# Substitutions in a nanobody against Chryseobacterium lacus thioredoxin

The target is thioredoxin from Chryseobacterium lacus: MKNKLTKIVIVAGVIAIQPALAQETPNKETTQQKNNMLIGIHTSDEFEKAPYSDWYQKEYAEYTPDKASIEALKGTQLNQSRLTVFLGTWCGDSHREFPRFMKILHALDFPEDQLTIYALDRNKQSPDGDEKKFNILRVPTFIIHQDGNETGRIIEYPQSGWLEKDLLEILNRTP

The starting nanobody, numbered sequentially along the chain: EVQLVESGGGVVQPGGSLRLSCVASRIISGHSVLAWYRQTPGNQRDWLATIFRRRNRFYADSVKGRFTVSRDNAKNTVYLQMNSLRPEDTALYYCRDLTGGYWGQGTLVTVSS

Computed backbone of the complex, before any changes:
């Protein structure tokens, strides 16, 4: 007898990609809640677009990371860590530190699928209460997790004056 | 140690066009952020345009609408297309790898008047 059908119908395997990526893709509705304010989870490339690009690209271009710290960070496990950022697009400290943080990560070729960015409202809140889960009281806050455990955080600004030096200090702590 | 070499500068009449190229000595990372600057004598280098890995582009107001930045990562090259050139565009033009902190040596553009 026949048949058939043997053609393997290529399933719309495209669907398998959509669920995971869509769940991690920034919420477009949240992005448009208020002019000039992002809320919720976003990706770094959204800050490269108007209106956020005005402060993002300026600070990115002007910051010169400490070369010795960048080289030392390459010898750490930073690129195997999960990084979480809480920021406010309304916040001047976030305008200064977040582009600098991204420049450091780019210089280290950090895998951005290991980076999560939360944008908070002026009350430092998110729709799902993510700030409470991480005990966030100030923005920006940069959090480092290794093997599921928080190993350190930088709150508002680096204590050393350079994000990459504070990161290096966190990564050089040994249990 | 990335060396950046600009080319394509020259003399052009007002209203004319030039295309500058900047070639890197080794593969530019897909995460590298690339920019063009220019400098007139006695002044600081002025930022003109930036292009990010995913081709988001930014321009200074003085060149917006006239200049276009682009990149070809397979050729380790970034370009600056300059249209509707004016005498005040006369300058030494520099390419910069913003992420790595490297500068090119510059290419001279003269818009004759």
């Amino acid at each position: 007898m026949k048949n058939k059908l043997t053609k393997i119908v290529i399933v719309a395997g495209v669907i398998a990609i959509q669920p995971a990526l869509a769940q991690e893709t920034p919420n477009k509705e949240t992005t448009q809640q208020k002019n000039n304010m992002l809320i919720g989870i976003h990706t770094s490339d959204e800050f490269e677009k108007a209106p956020y690009s005005d402060w993002y690209q300026k600070e990115y271009a002007e910051y010169t990371p400490d070369k010795a710290s960048i080289e030392a960070l390459k010898g750490t496990q930073l690129n195997q860590s999960r990084l979480t950022v809480f920021l406010g697009t309304w916040c001047g400290d976030s305008h200064r530190e977040f582009p600098r943080f991204m420049k450091i990560l780019h210089a280290l070729d950090f895998p951005e699928d290991q980076l999560t960015i939360y944008a908070l409202d002026r009350n430092k809140q998110s729709p799902d209460g993510d700030e409470k889960k991480f005990n966030i009281l100030r923005v920006p806050t940069f959090i480092i997790h290794q093997d599921g455990n928080e190993t350190g955080r930088i709150i508002e600004y680096p204590q050393s004056g350079w994000l990459e030096k504070d990161l290096l200090e966190i990564l050089n702590r040994t249990p | 140690e990335v060396q950046l070499v600009e080319s394509g500068g020259g003399v052009v009449q007002p209203g004319g066009s030039l295309r500058l190229s900047c070639v890197a000595s080794r593969i530019i990372s897909g995460h590298s952020v690339l920019a063009w600057y220019r400098q007139t004598p006695g002044n600081q280098r002025d930022w003109l345009a930036t292009i990010f890995r995913r081709r988001n582009r930014f321009y200074a107001d003085s060149v917006k609408g006239r200049f276009t930045v682009s990149r070809d990562n397979a050729k380790n090259t970034v370009y600056l297309q300059m249209n509707s050139l004016r005498p005040e565009d006369t300058a030494l033009y520099y390419c910069r790898d913003l992420t790595g902190g490297y500068w090119g040596q510059g290419t001279l553009v003269t818009v004759s008047s």

Nothing here comes from measurement; every structure and outcome is predicted.

## V33I/N56K/T99I

V33 in CDR1 rests on target Y60. N56 in CDR2 hydrogen-bonds to target E48 and touches target K49, while T99 in CDR3 hydrogen-bonds to target Y60 and lies against target H106 and A107.

If I had to sum up the prediction for V33I/N56K/T99I, it'd be much worse. The variant has no reliable bound pose, so I can't trace the damage to any one substitution.

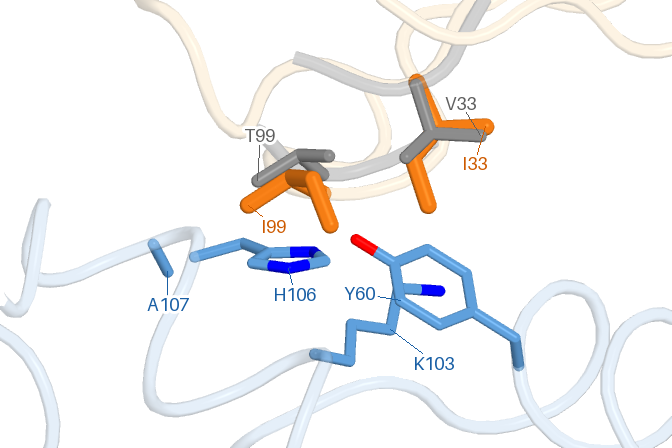
T99I and V33I overlaid on the baseline pose, with old side chains gray, new ones orange, and target Y60, K103, H106 and A107 blue. These views use one predicted model apiece and draw its polar contacts as dashes; the description keeps to bonds found in a majority of the models.

## F58Y/L98T/T99Y

F58 in CDR2 sits against target S53 and Q57. L98 in CDR3 touches target A61 and makes a backbone hydrogen bond to target K103; next door, T99 bonds to target Y60.

Note re F58Y/L98T/T99Y: predicted affinity drops sharply. No convincing pose emerges. Tyrosine may be too bulky for position 99, though the other substitutions could also contribute.

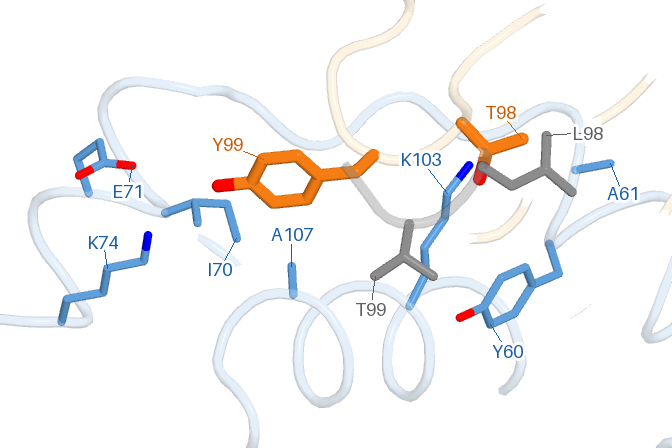
T99Y and L98T, with target residues including Y60, A61, K103 and A107.

## N56F

This replaces only the asparagine that hydrogen-bonds to target E48 and lies against target K49.

Here N56F greatly lowers predicted binding. Without a dependable pose I can only infer why: a phenyl ring cannot replace the amide's hydrogen bond, and it is a bulky, greasy neighbor for two charged residues.

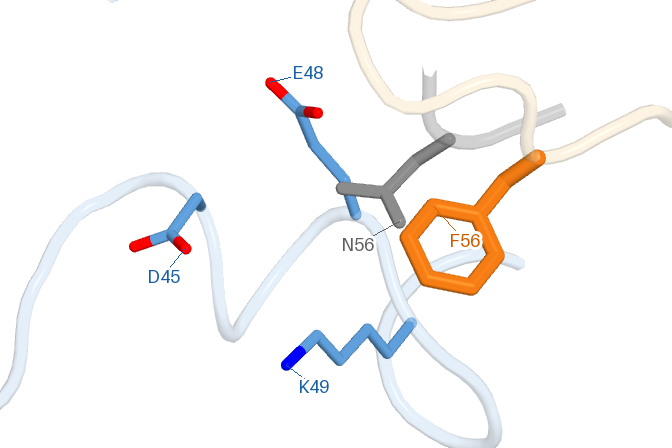
N56F beside target D45, E48 and K49.

## F58N

The ring of F58 leans on two polar helix residues, target S53 and Q57.

My short verdict on F58N would be much better, as predicted, and it becomes the baseline. N58 hydrogen-bonds to target Q57 and the backbone of target E48. Binder N56 and R96 gain bonds to the backbones of target D45 and A61, respectively, although binder R54 loses its salt bridge to target D45. A small amide probably suits this polar patch because it can satisfy groups that a ring only covers.

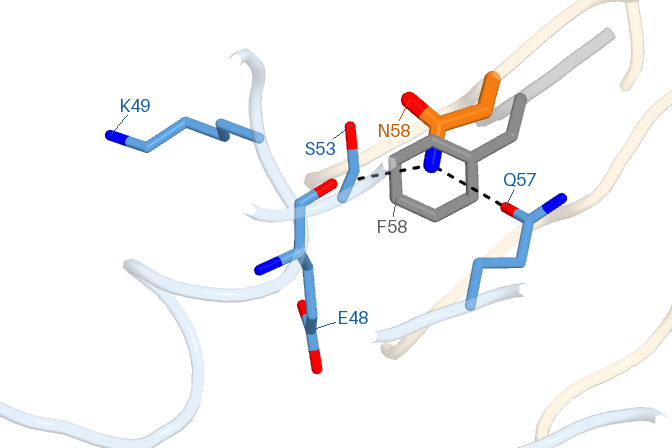
F58N among target E48, K49, S53 and Q57.

## S29V/V33I/R53F

In the baseline, S29 in CDR1 hydrogen-bonds to target D109, V33 touches target Y60, and R53 in CDR2 forms a salt bridge with target E112.

Note re S29V/V33I/R53F: it weakens predicted affinity. V29 makes no lasting contact, I33 stays on target Y60, and F53 meets target H106. The new packing probably fails to repay the lost polar interactions with the target's acidic loop residues.

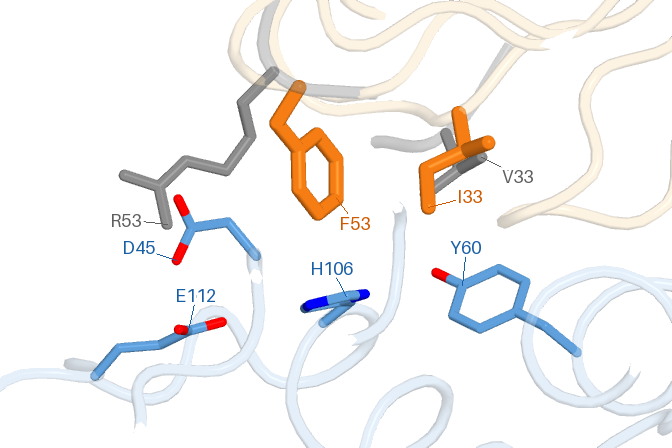
V33I and R53F with target D45, Y60, H106 and E112.

## T99S

T99 hydrogen-bonds to target Y60 and nestles against target H106 and A107. Serine is the same side chain minus a methyl group.

Here T99S lowers computed binding by a wide margin. S99 keeps the hydrogen bond but loses the packing, and a new bond from binder N58 to target S53 doesn't compensate. That suggests the methyl's fit against the helix matters alongside the hydroxyl.

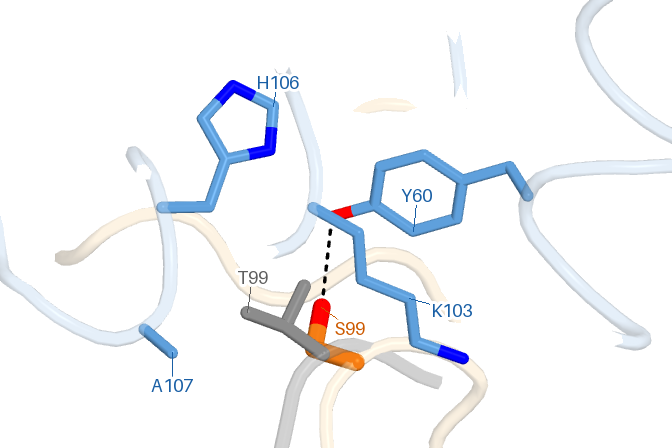
T99S near target Y60, K103, H106 and A107.

## L98D

L98 now touches target Y60 and A61, with its backbone hydrogen bond to target K103 in place.

In a word, the prediction for L98D is better, so it joins F58N in the baseline. D98 keeps the same contacts, while binder N58 loses its bond to target Q57, so the contacts don't explain the gain. A negative charge near target K103 might help, but no salt bridge appears.

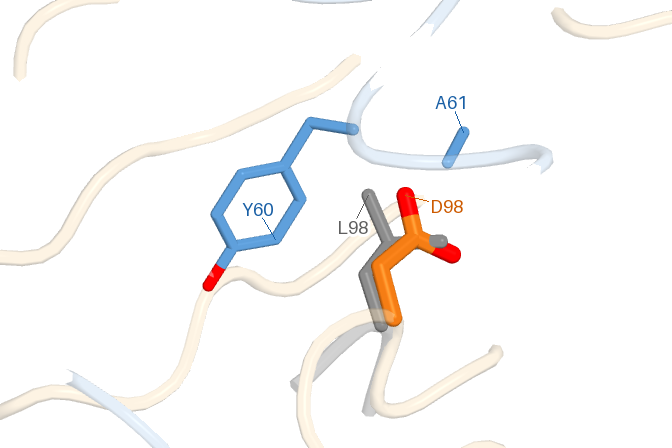
L98D next to target Y60 and A61.

## L34M

L34 belongs to CDR1 and has no persistent contact with the target.

Note re L34M: it leaves predicted affinity about as is, and the baseline keeps leucine. M34 doesn't engage the target either, although binder T99 loses touch with target A107. A conservative hydrophobic swap off the contact surface plausibly changes little.

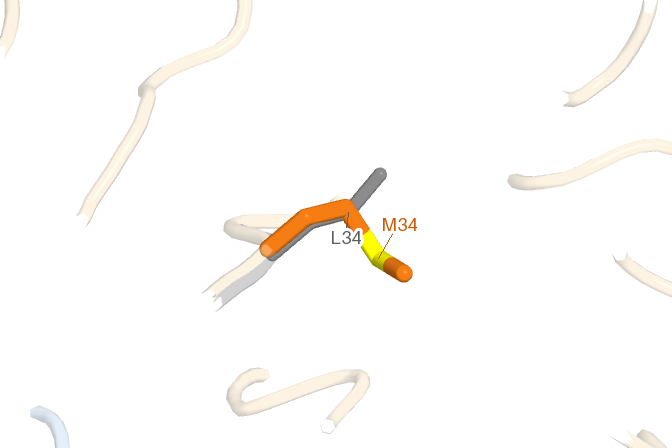
L34M, with no target residue close enough to draw.

## T99D

Aspartate replaces the threonine that links target Y60 with target H106 and A107.

Here T99D cuts predicted binding severely. Like serine, D99 bonds to target Y60 but gives up the packing, which again points to the methyl. CDR2 contacts also shift: N58 trades the backbone of target E48 for target S53, and T50 and N56 lose their bonds to target Q57 and D45, respectively.

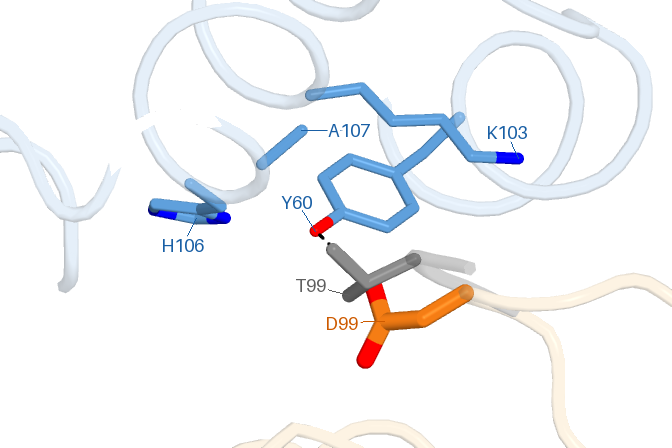
T99D with target Y60, K103, H106 and A107.

## F52R/N58V/D98L

F52 in CDR2 lies across target E48, Y56 and Q57. N58 bonds to the backbone of target E48, and D98 contacts target Y60, A61 and K103.

Summed up, F52R/N58V/D98L is predicted to be far worse. No trustworthy pose remains. Removing both earlier gains probably contributes, and the arginine's share can't be separated out.

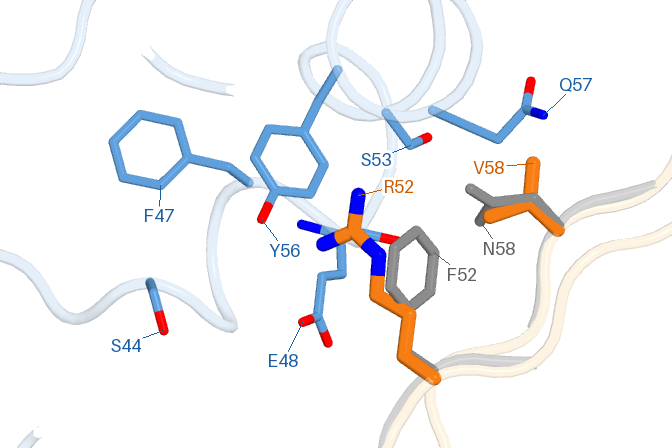
F52R and N58V overlaid on the baseline pose, near target residues including E48, S53, Y56 and Q57.

## H31I/S32H/F52Y

In CDR1, H31 touches target H106 while S32 has no regular partner. F52 covers target E48, Y56 and Q57.

Note re H31I/S32H/F52Y: it improves predicted affinity, and all three substitutions enter the baseline. H32 takes over target H106, I31 has no stable contact, and Y52 touches only target E48. Binder T50 lets go of target Q57, and N56 loses its bond to target D45. Histidine may be better placed at 32, but these contacts don't account for the gain, and no single substitution can claim it.

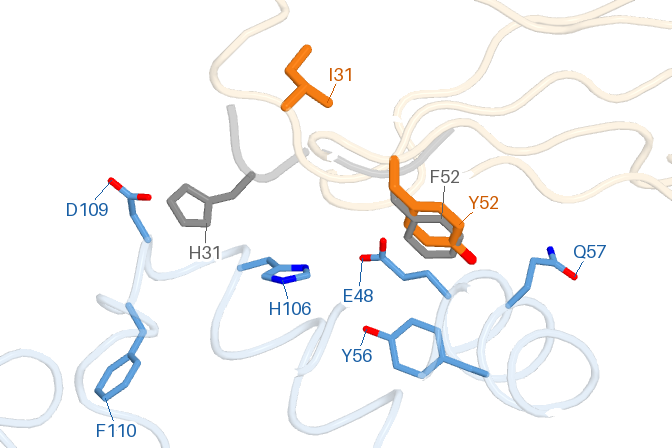
F52Y and H31I with target E48, Y56, Q57, H106, D109 and F110.

## Y52R

The baseline's Y52 rests against the acidic target E48.

Here Y52R strongly lowers predicted binding. R52 touches target E48 and Y56 without forming a salt bridge. Binder R53 gains one with target D109 and T99 regains target A107, while N56 loses target K49. The contacts give no clear cause; my guess is that a rigid ring fills this site better than a flexible, charged chain.

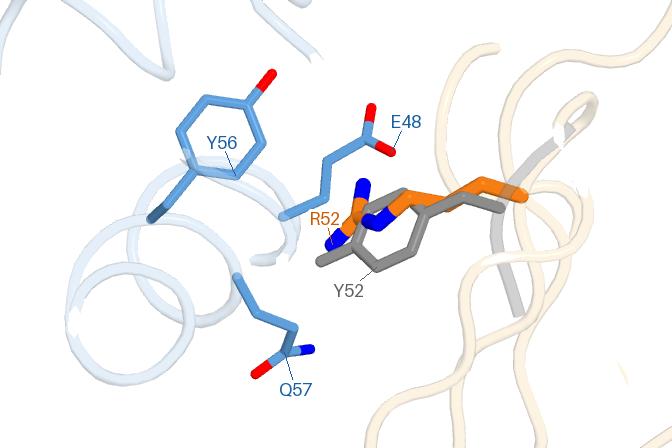
Y52R beside target E48, Y56 and Q57.

## Y52P

Proline takes the place of the same tyrosine on target E48.

If I had to sum up Y52P, it'd be a far worse prediction. The model finds no reliable pose. Proline removes the aromatic surface and constrains the backbone, which may distort CDR2.

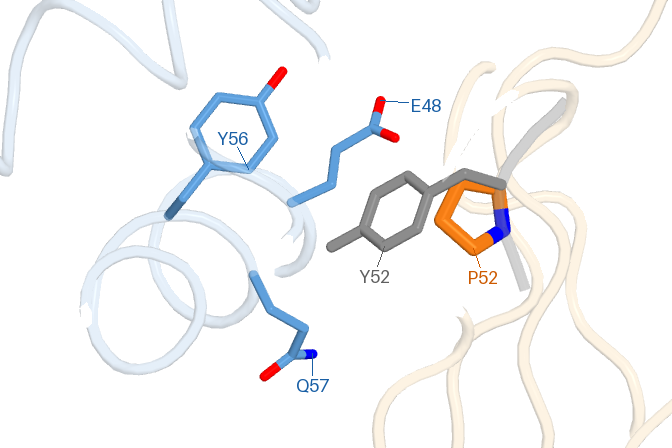
Y52P overlaid on the baseline pose, with target E48, Y56 and Q57.

## V33P/Y52F/D98A

V33 touches target Y60 and Y52 touches target E48. D98 sits on target A61 and makes a backbone bond to target K103.

Note re V33P/Y52F/D98A: expected affinity falls a long way. Yet P33 reaches target Y60 and H106, and F52 spreads over target E48, Y56, Q57 and Y60. A98 keeps only its backbone bond, binder R96 loses its bond to target A61, and CDR1 contacts rearrange. Strain from proline or loss of the aspartate could outweigh the broader packing.

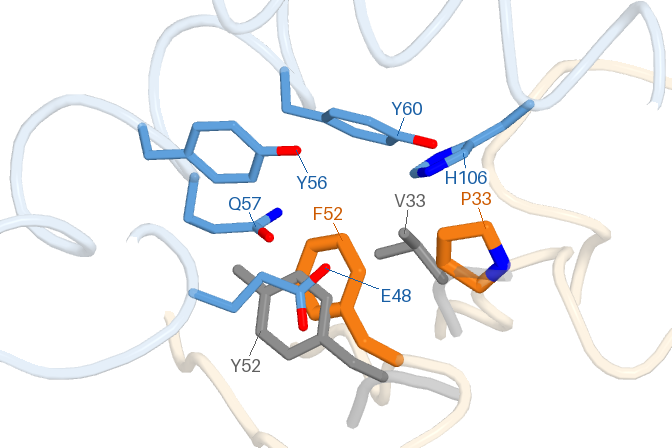
Y52F and V33P among target E48, Y56, Q57, Y60 and H106.

## V33W/R96K/T99K

V33 and T99 both engage target Y60, and T99 also touches target H106. R96 in CDR3 bonds to the backbone of target A61 while sitting near the like-charged target K103.

Here V33W/R96K/T99K drastically lowers modelled binding, leaving no credible pose. Tryptophan and lysine may crowd target Y60, and K96 retains the positive charge near target K103.

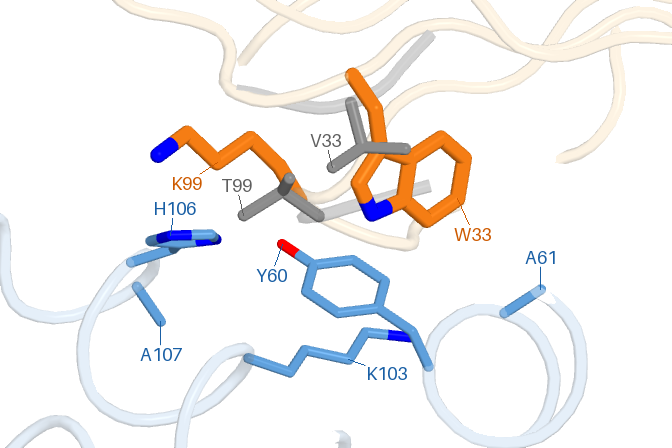
T99K and V33W overlaid on the baseline pose, with target Y60, A61, K103, H106 and A107.

## The resulting design and what the target wants

The best design carries H31I/S32H/F52Y/F58N/L98D and is predicted to bind far better than the start, with a confidently modelled interface: EVQLVESGGGVVQPGGSLRLSCVASRIISGIHVLAWYRQTPGNQRDWLATIYRRRNRNYADSVKGRFTVSRDNAKNTVYLQMNSLRPEDTALYYCRDDTGGYWGQGTLVTVSS

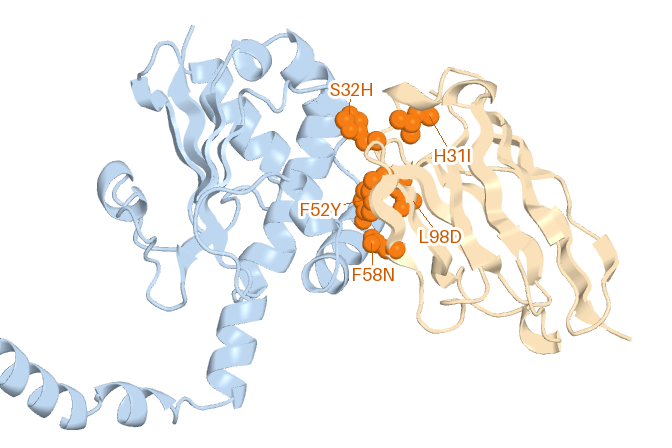
The whole final complex, with the target pale blue, the binder pale orange, and side chains changed from the start as orange spheres.

The predictions favor small amides at binder positions 56 and 58, hydrogen-bonding to the side chain and backbone of target E48, plus an aromatic ring at 52 against that same residue. In CDR3 they favor aspartate at 98, near target A61 and K103, and threonine at 99, which both bonds to target Y60 and packs against target H106. Binder H32, V33, W47, R54 and R96 complete the interface, though none is tested alone.

They argue against phenylalanine at 56 or 58, arginine or proline at 52, and serine or aspartate at 99, which keep the hydrogen bond but lose the packing. More tentatively, since the evidence comes from combined substitutions, they favor leaving valine at 33 and polar side chains at 29 and 53.